Engineer: The target is a bacterial AlpA family phage regulatory protein: MHSNEVASQATPAAVIPETGLMRIRQILGDKKRQLPAIIPVSMSTWYAGIKDGRYPRPVRLGRGSVAWRAEDIRRLVEQGVAVGGARG

The starting minibinder is: SSGRYTIELLLLEDDTIVFELTPTPSEELRERIVREVSGMEGVARAEFTADGSVALVYVEGAEDKSDAQKQRLADDIEARLRRIVAEHQ

Predicted complex (target, then binder):
């Protein structure tokens, strides 16, 4: 007998895996899939930031298919927590 | 191909198709691209990032399109972009 918990629902928190690749909607969020944003910016802002070096470049997986390394996203979040100052 | 421009498909997912153009197109070329691509069947609208190097193309009725239909639309948009930049010089 393994029914020891009533069905209670909580909004899932955003999760950055230790390693591996993340797709764009895992990063920017997706209301339709109830995926919270890790980096809450628009698609336009995201790609502008990649171009000017503020956000990491993706790894290409195939035609029209890209992903970001989890460690790059984690590093970005760590830098965003310290947005008020330069480090280095 | 345009010879002067590289057009790279960066993203084809959900309702968005993203291309990078290298070198960055002029304001005039970007205005033509937005006008022509926004008029294509299956496209809701197009815009460029603020620096002008990345085109974002939003798909009309994306939830009603298969992956194959979206891939075909991306091919059609890429072909149109290549023609526009080739004509523009």
């Amino acid at each position: 007998m393994h029914s020891n918990e009533v069905a209670s629902q909580a909004t899932p928190a955003a999760v950055i895996p230790e390693t591996g690749l993340m797709r764009i909607r895992q990063i920017l969020g997706d209301k339709k899939r109830q995926l919270p944003a890790i980096i809450p910016v628009s698609m336009s802002t995201w790609y502008a930031g990649i171009k000017d070096g503020r956000y990491p470049r993706p790894v290409r997986l195939g035609r029209g298919s890209v992903a970001w390394r989890a460690e790059d996203i984690r590093r970005l979040v760590e830098q965003g927590v310290a947005v008020g100052g330069a480090r280095g | 191909s345009s010879g002067r421009y590289t057009i790279e498909l960066l993203l084809l997912e959900d309702d968005t198709i993203v291309f990078e153009l290298t070198p960055t197109p002029s304001e005039e070329l970007r205005e033509r691209i937005v006008r022509e691509v926004s008029g294509m069947e299956g496209v809701a609208r197009a815009e460029f990032t603020a620096d002008g190097s990345v085109a974002l193309v939003y798909v009309e009725g994306a939830e009603d399109k298969s992956d194959a239909q979206k891939q075909r639309l991306a091919d059609d948009i890429e072909a149109r972009l290549r023609r526009i930049v080739a004509e523009h010089q």

Analyst: Every structure and binding outcome here comes from computation, with nothing measured experimentally.

Engineer: What does L10F do in the opening round?

Analyst: It is predicted to weaken binding. The binder's L10, on strand 1, rests against the target's helical Y47. With phenylalanine there, the complex has no reliable predicted arrangement. Both side chains are hydrophobic, so the larger, flatter ring may simply fit badly. The starting design remains the running best.

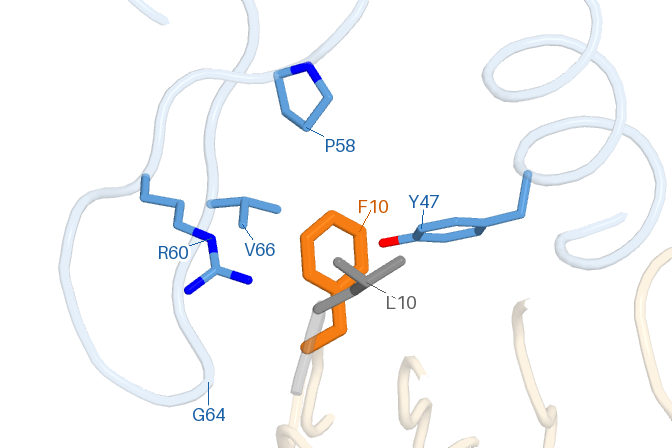
L10F near target Y47, P58 and V66, with the old side chain gray, the new one orange and target residues blue. These views use one predicted model apiece and draw its polar contacts as dashes; the text goes by what most predictions agree on, which may be fewer bonds.

Engineer: What about L11S, S53E and A74E together?

Analyst: The predicted effect is negative, and they are dropped. Binder L11 lies against the target's I24 and M43, while binder S53 only grazes target K51 and binder A74 has no consistent partner. The mutant cannot be placed with confidence. Putting a small polar serine against two greasy side chains is a plausible cause, but the new glutamates could also contribute.

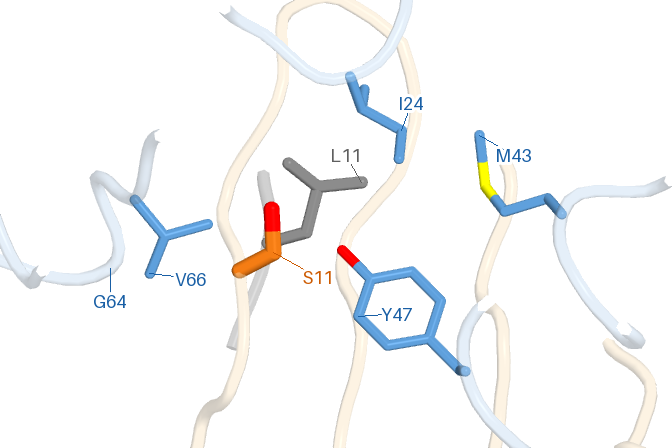
L11S with target I24, M43, Y47, G64 and V66.

Engineer: And L9F with S53E and A74I?

Analyst: That gives a large predicted loss, so the running best stands. The binder's L9, on strand 1, nestles against the target loop at R63 and G64, whereas its S53 and A74 hardly engage the target. No dependable pose emerges. A bulky ring might crowd that loop, though this round cannot separate the mutations.

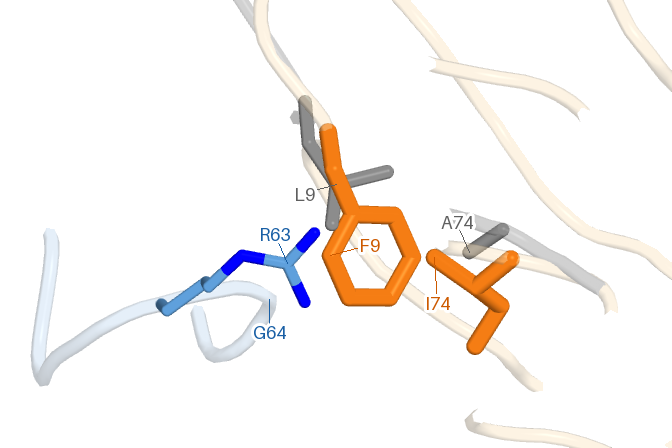
L9F and A74I beside target R63 and G64.

Engineer: How does L11V fare alone?

Analyst: It is predicted to diminish binding and is not kept. The docking becomes uncertain, so I can't describe valine's contacts. Valine is hydrophobic but shorter than leucine, which suggests that covering the target's I24 and M43 takes reach as well as greasiness. Serine would lack both.

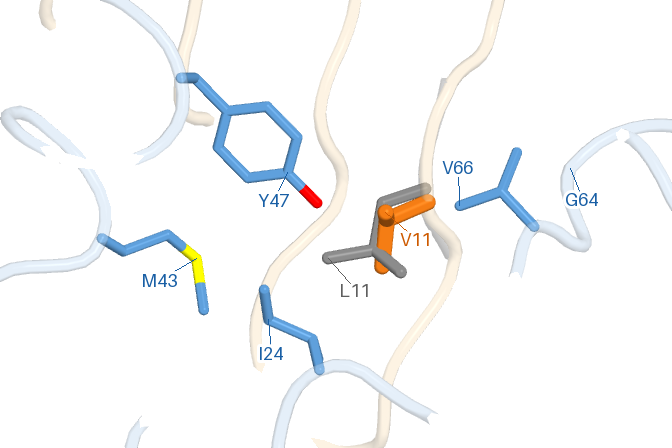
L11V among target I24, M43, Y47, G64 and V66.

Engineer: What happens with T16W?

Analyst: It is predicted to boost binding, and it enters the running best. Position 16, on the binder's strand 2, touches the target's M43 both before and after. Tryptophan probably covers more of that flexible, nonpolar methionine than the small, partly polar threonine can.

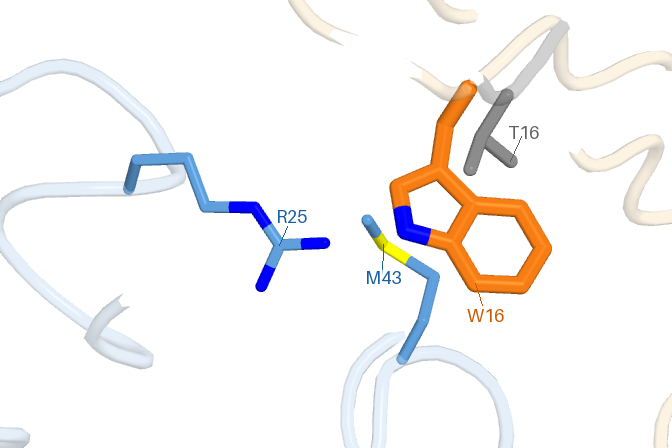
T16W next to target R25 and M43.

Engineer: Suppose we add E47Q, A50E and E63M?

Analyst: Predicted binding is essentially unchanged, so none is carried forward. Binder positions 47 and 50 only skim the target's S44, before and after. The binder's loop residue 63 goes from no regular partner to a faint touch on target R33, and binder T49 loses contact with target A48. These look like peripheral positions, although opposing effects could be cancelling.

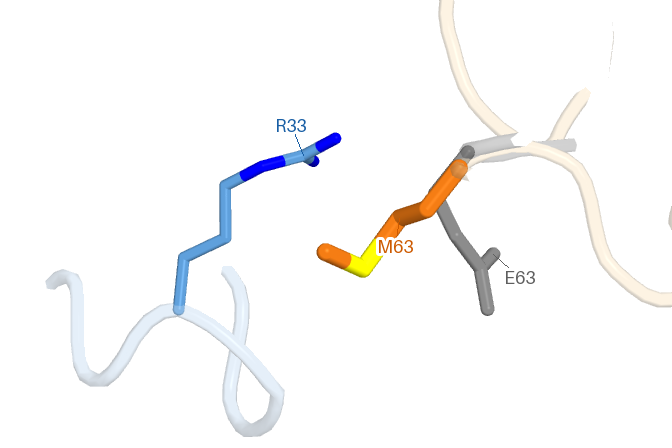
E63M with target R33.

Engineer: What does L56F do?

Analyst: It is predicted to weaken binding sharply, and leucine stays. The binder's L56, on strand 4, sits against the target helix at M43 and S44, and the mutant has no trustworthy pose. I infer that space is tight here, even though neighbouring position 16 accommodates a big ring against the same methionine.

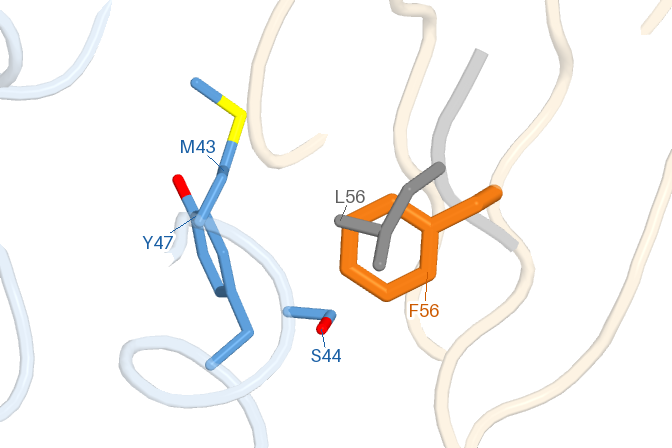
L56F by target M43, S44 and Y47.

Engineer: How about L11S, A50N and L56I?

Analyst: The predicted effect is strongly negative, and the set is discarded. In the running best, binder L11 meets target M43, binder L56 meets M43 and S44, and binder A50 just brushes S44. Afterwards the binder's placement is unclear. Shortening one leucine and moving the branch point of another could spoil the fit around M43, but no single mutation can be blamed.

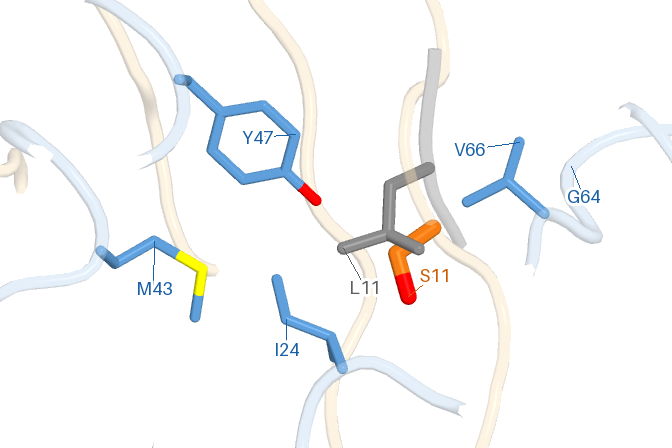
L11S alongside target I24, M43, Y47, G64 and V66.

Engineer: And D51A, G52A and Q71D?

Analyst: They bring a predicted gain, and all join T16W in the running best. In the binder's loop, D51 only grazes target K51, whereas A51 settles against target A48. Binder residue 52 has no stable contact either way. On the binder's helix 2, Q71 has no partner, but D71 forms a salt bridge with target R63. Meanwhile, binder T49 loses target A48 and binder L56 loses target S44. The new charge pair and nonpolar contact may both help, but the credit belongs to the group.

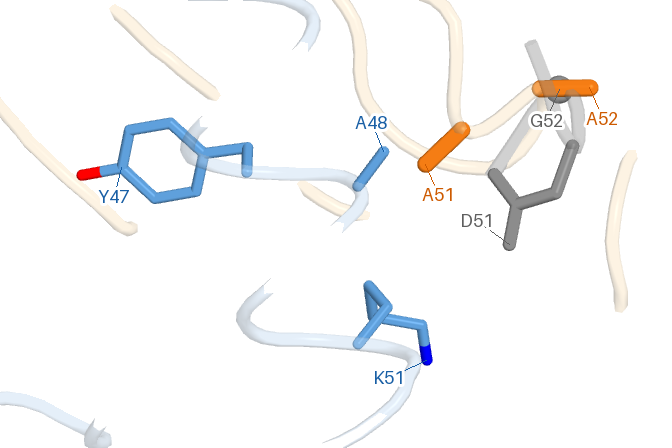
D51A and G52A near target Y47, A48 and K51.

Engineer: What comes of A50P?

Analyst: The predicted effect is neutral, so alanine stays. In the running best, binder A50 makes a backbone hydrogen bond to the target's S44. Proline, which has no backbone NH to donate, instead leans on target S44 and A48. The added surface contact may roughly offset the lost bond.

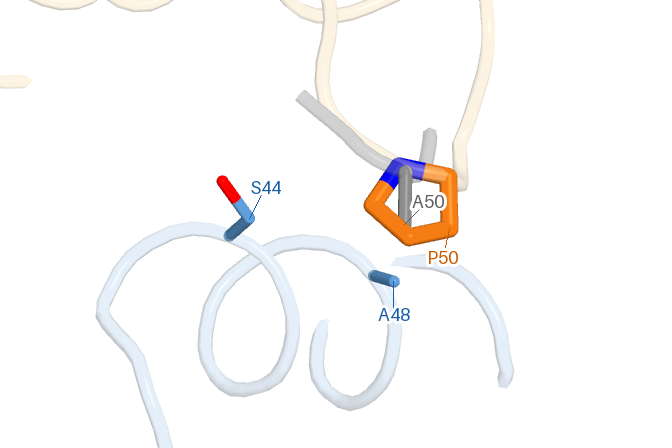
A50P with target S44 and A48.

Engineer: What about E8D, L10F and L56K?

Analyst: Together they are predicted to diminish binding greatly, and none is retained. Binder E8 is only loosely in touch with target R60 at this stage, while binder L10 and L56 rest on target Y47 and M43. The mutant yields no convincing complex. L10F is already unfavorable alone, and a charged lysine seems a poor match for methionine, but their shares are unknown, as is that of E8D.

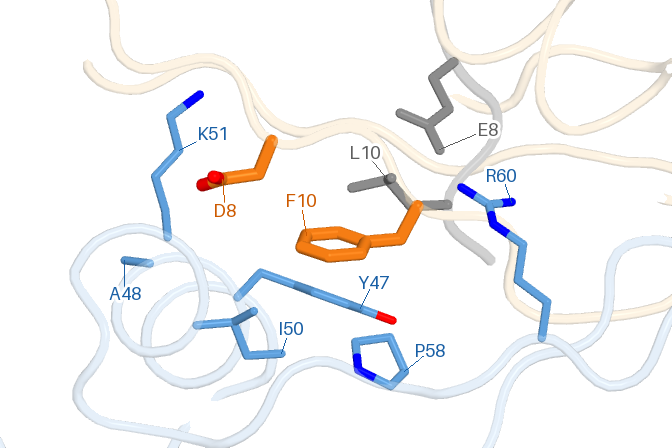
L10F and E8D with target Y47, A48, K51, P58 and R60.

Engineer: How does T49S turn out?

Analyst: It is predicted to strengthen binding and becomes part of the running best. On the binder's strand 3, T49 presses against the target's S44, whereas S49 hydrogen-bonds to it. Binder A52 now lies against target Y47 and A48, and binder D15 gains a salt bridge with target K32. In exchange, binder W16 leaves target R25 and binder A51 leaves target A48. Removing the methyl group while keeping the hydroxyl may let the binder reseat against the target helix.

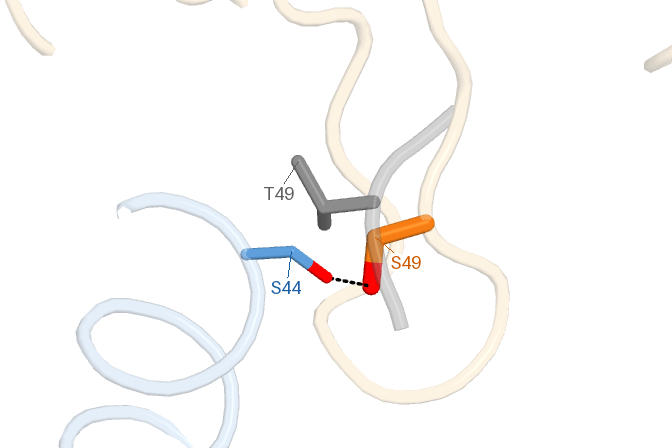
T49S beside target S44.

Engineer: What if we make A52G?

Analyst: A large predicted loss follows, so A52 is kept. The alanine contacts the target's Y47 and A48, while glycine has no lasting partner. Binder S49 loses its hydrogen bond to target S44, and binder D15 its salt bridge to target K32, although binder A50 regains its backbone bond to S44. In this background, the methyl group seems to hold the loop against the helix, and glycine's flexibility may loosen it further.

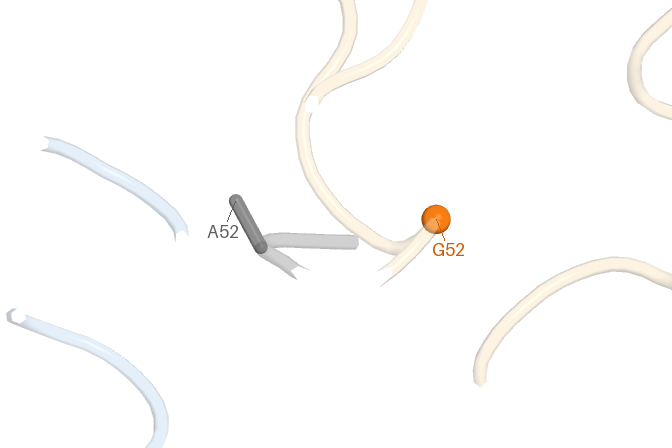
A52G, with the previous binder laid onto the new pose.

Engineer: And S49G?

Analyst: Its predicted effect is heavily negative, and serine stays. The hydrogen bond to target S44 gives way to a glancing touch. Binder V18 and A52 both lose target Y47, and binder D15 loses target K32. Binder W16 returns to target R25, and binder D14 pairs with target R33 but also approaches the like-charged target D30. With threonine and glycine both ranking below serine, position 49 appears to suit a hydroxyl with little extra bulk.

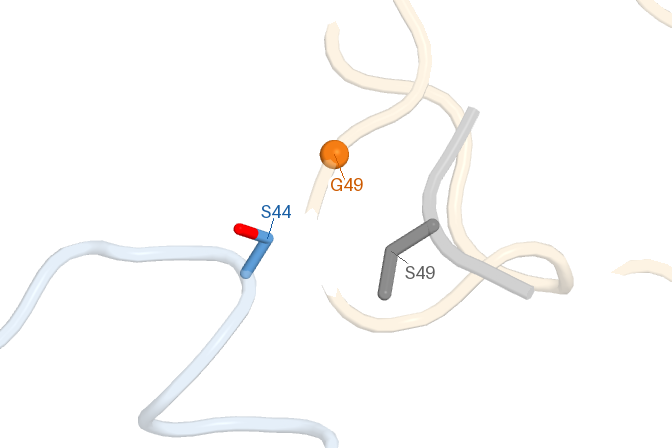
S49G beside target S44.

Engineer: What does L9T do?

Analyst: It is predicted to weaken binding, so the running best is unchanged. The binder's leucine fits against target R63 and G64, but threonine scarcely reaches them. A longer nonpolar side chain probably does better at covering the arginine's hydrocarbon stem and the exposed backbone at glycine.

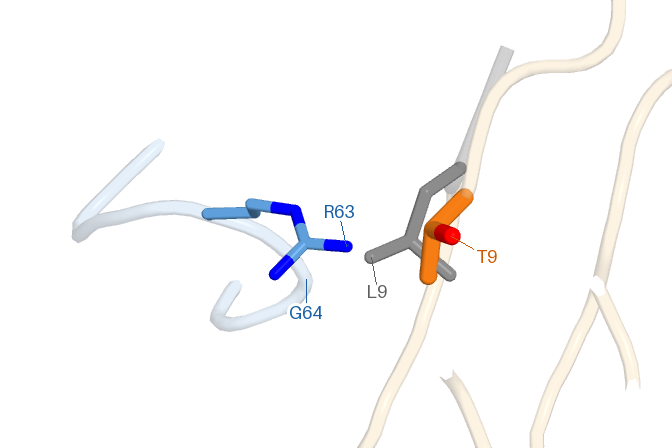
L9T near target R63 and G64.

Engineer: How about V54T?

Analyst: There is no appreciable predicted change, and valine is retained. Binder position 54, on strand 4, has only marginal contact with the target's Y47 in either version. Threonine is close to valine in shape, and its hydroxyl presumably costs little at such a light contact.

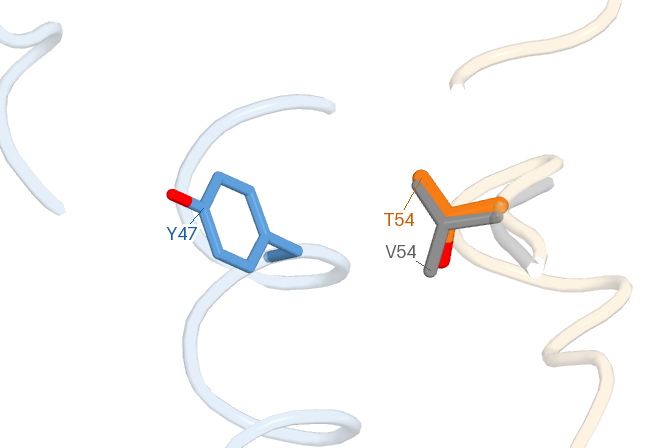
V54T next to target Y47.

Engineer: Which design is best overall?

Analyst: The one carrying T16W, T49S, D51A, G52A and Q71D. It has a confidently modelled interface and a large predicted gain over the start: SSGRYTIELLLLEDDWIVFELTPTPSEELRERIVREVSGMEGVARAEFSAAASVALVYVEGAEDKSDAQKDRLADDIEARLRRIVAEHQ

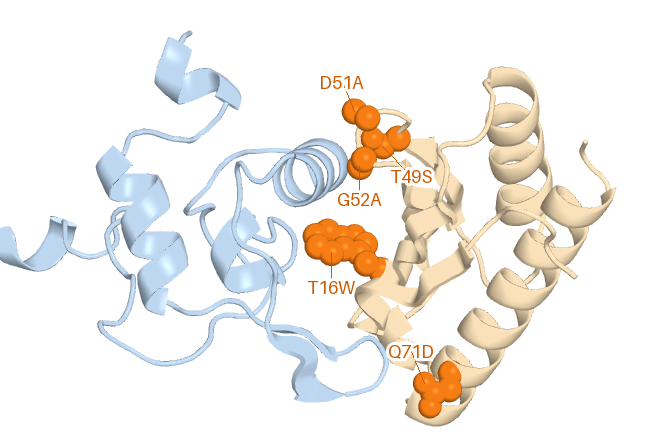
The whole final complex, with the target pale blue, the binder pale orange and side chains that differ from the start as orange spheres.

Engineer: So what does this target want from a binder?

Analyst: The predictions favor well-fitted nonpolar side chains along the target helix, with binder W16 and L56 on M43, L10 and V18 on Y47, and A52 on Y47 and A48. They also favor a compact hydroxyl, binder S49, bonding to target S44. At the target's R63 and G64 loop, binder L9 supplies nonpolar cover, and binder L12 makes a backbone hydrogen bond with G64. Binder position 11 prefers leucine in the starting design, though it is not among the final model's main contacts.

Around these, the modelled binder sets acids against the target's basic residues: E8 with R60, E13 with R23, D14 and D15 with R25, D15 with K32, and D71 and D75 with R63. None of these pairs is tested in isolation.

The predictions argue against phenylalanine at binder positions 10 and 56, shorter side chains at 9 and 11, and glycine at 49 or 52. Binder positions 50 and 54 appear more forgiving, at least of proline and threonine respectively.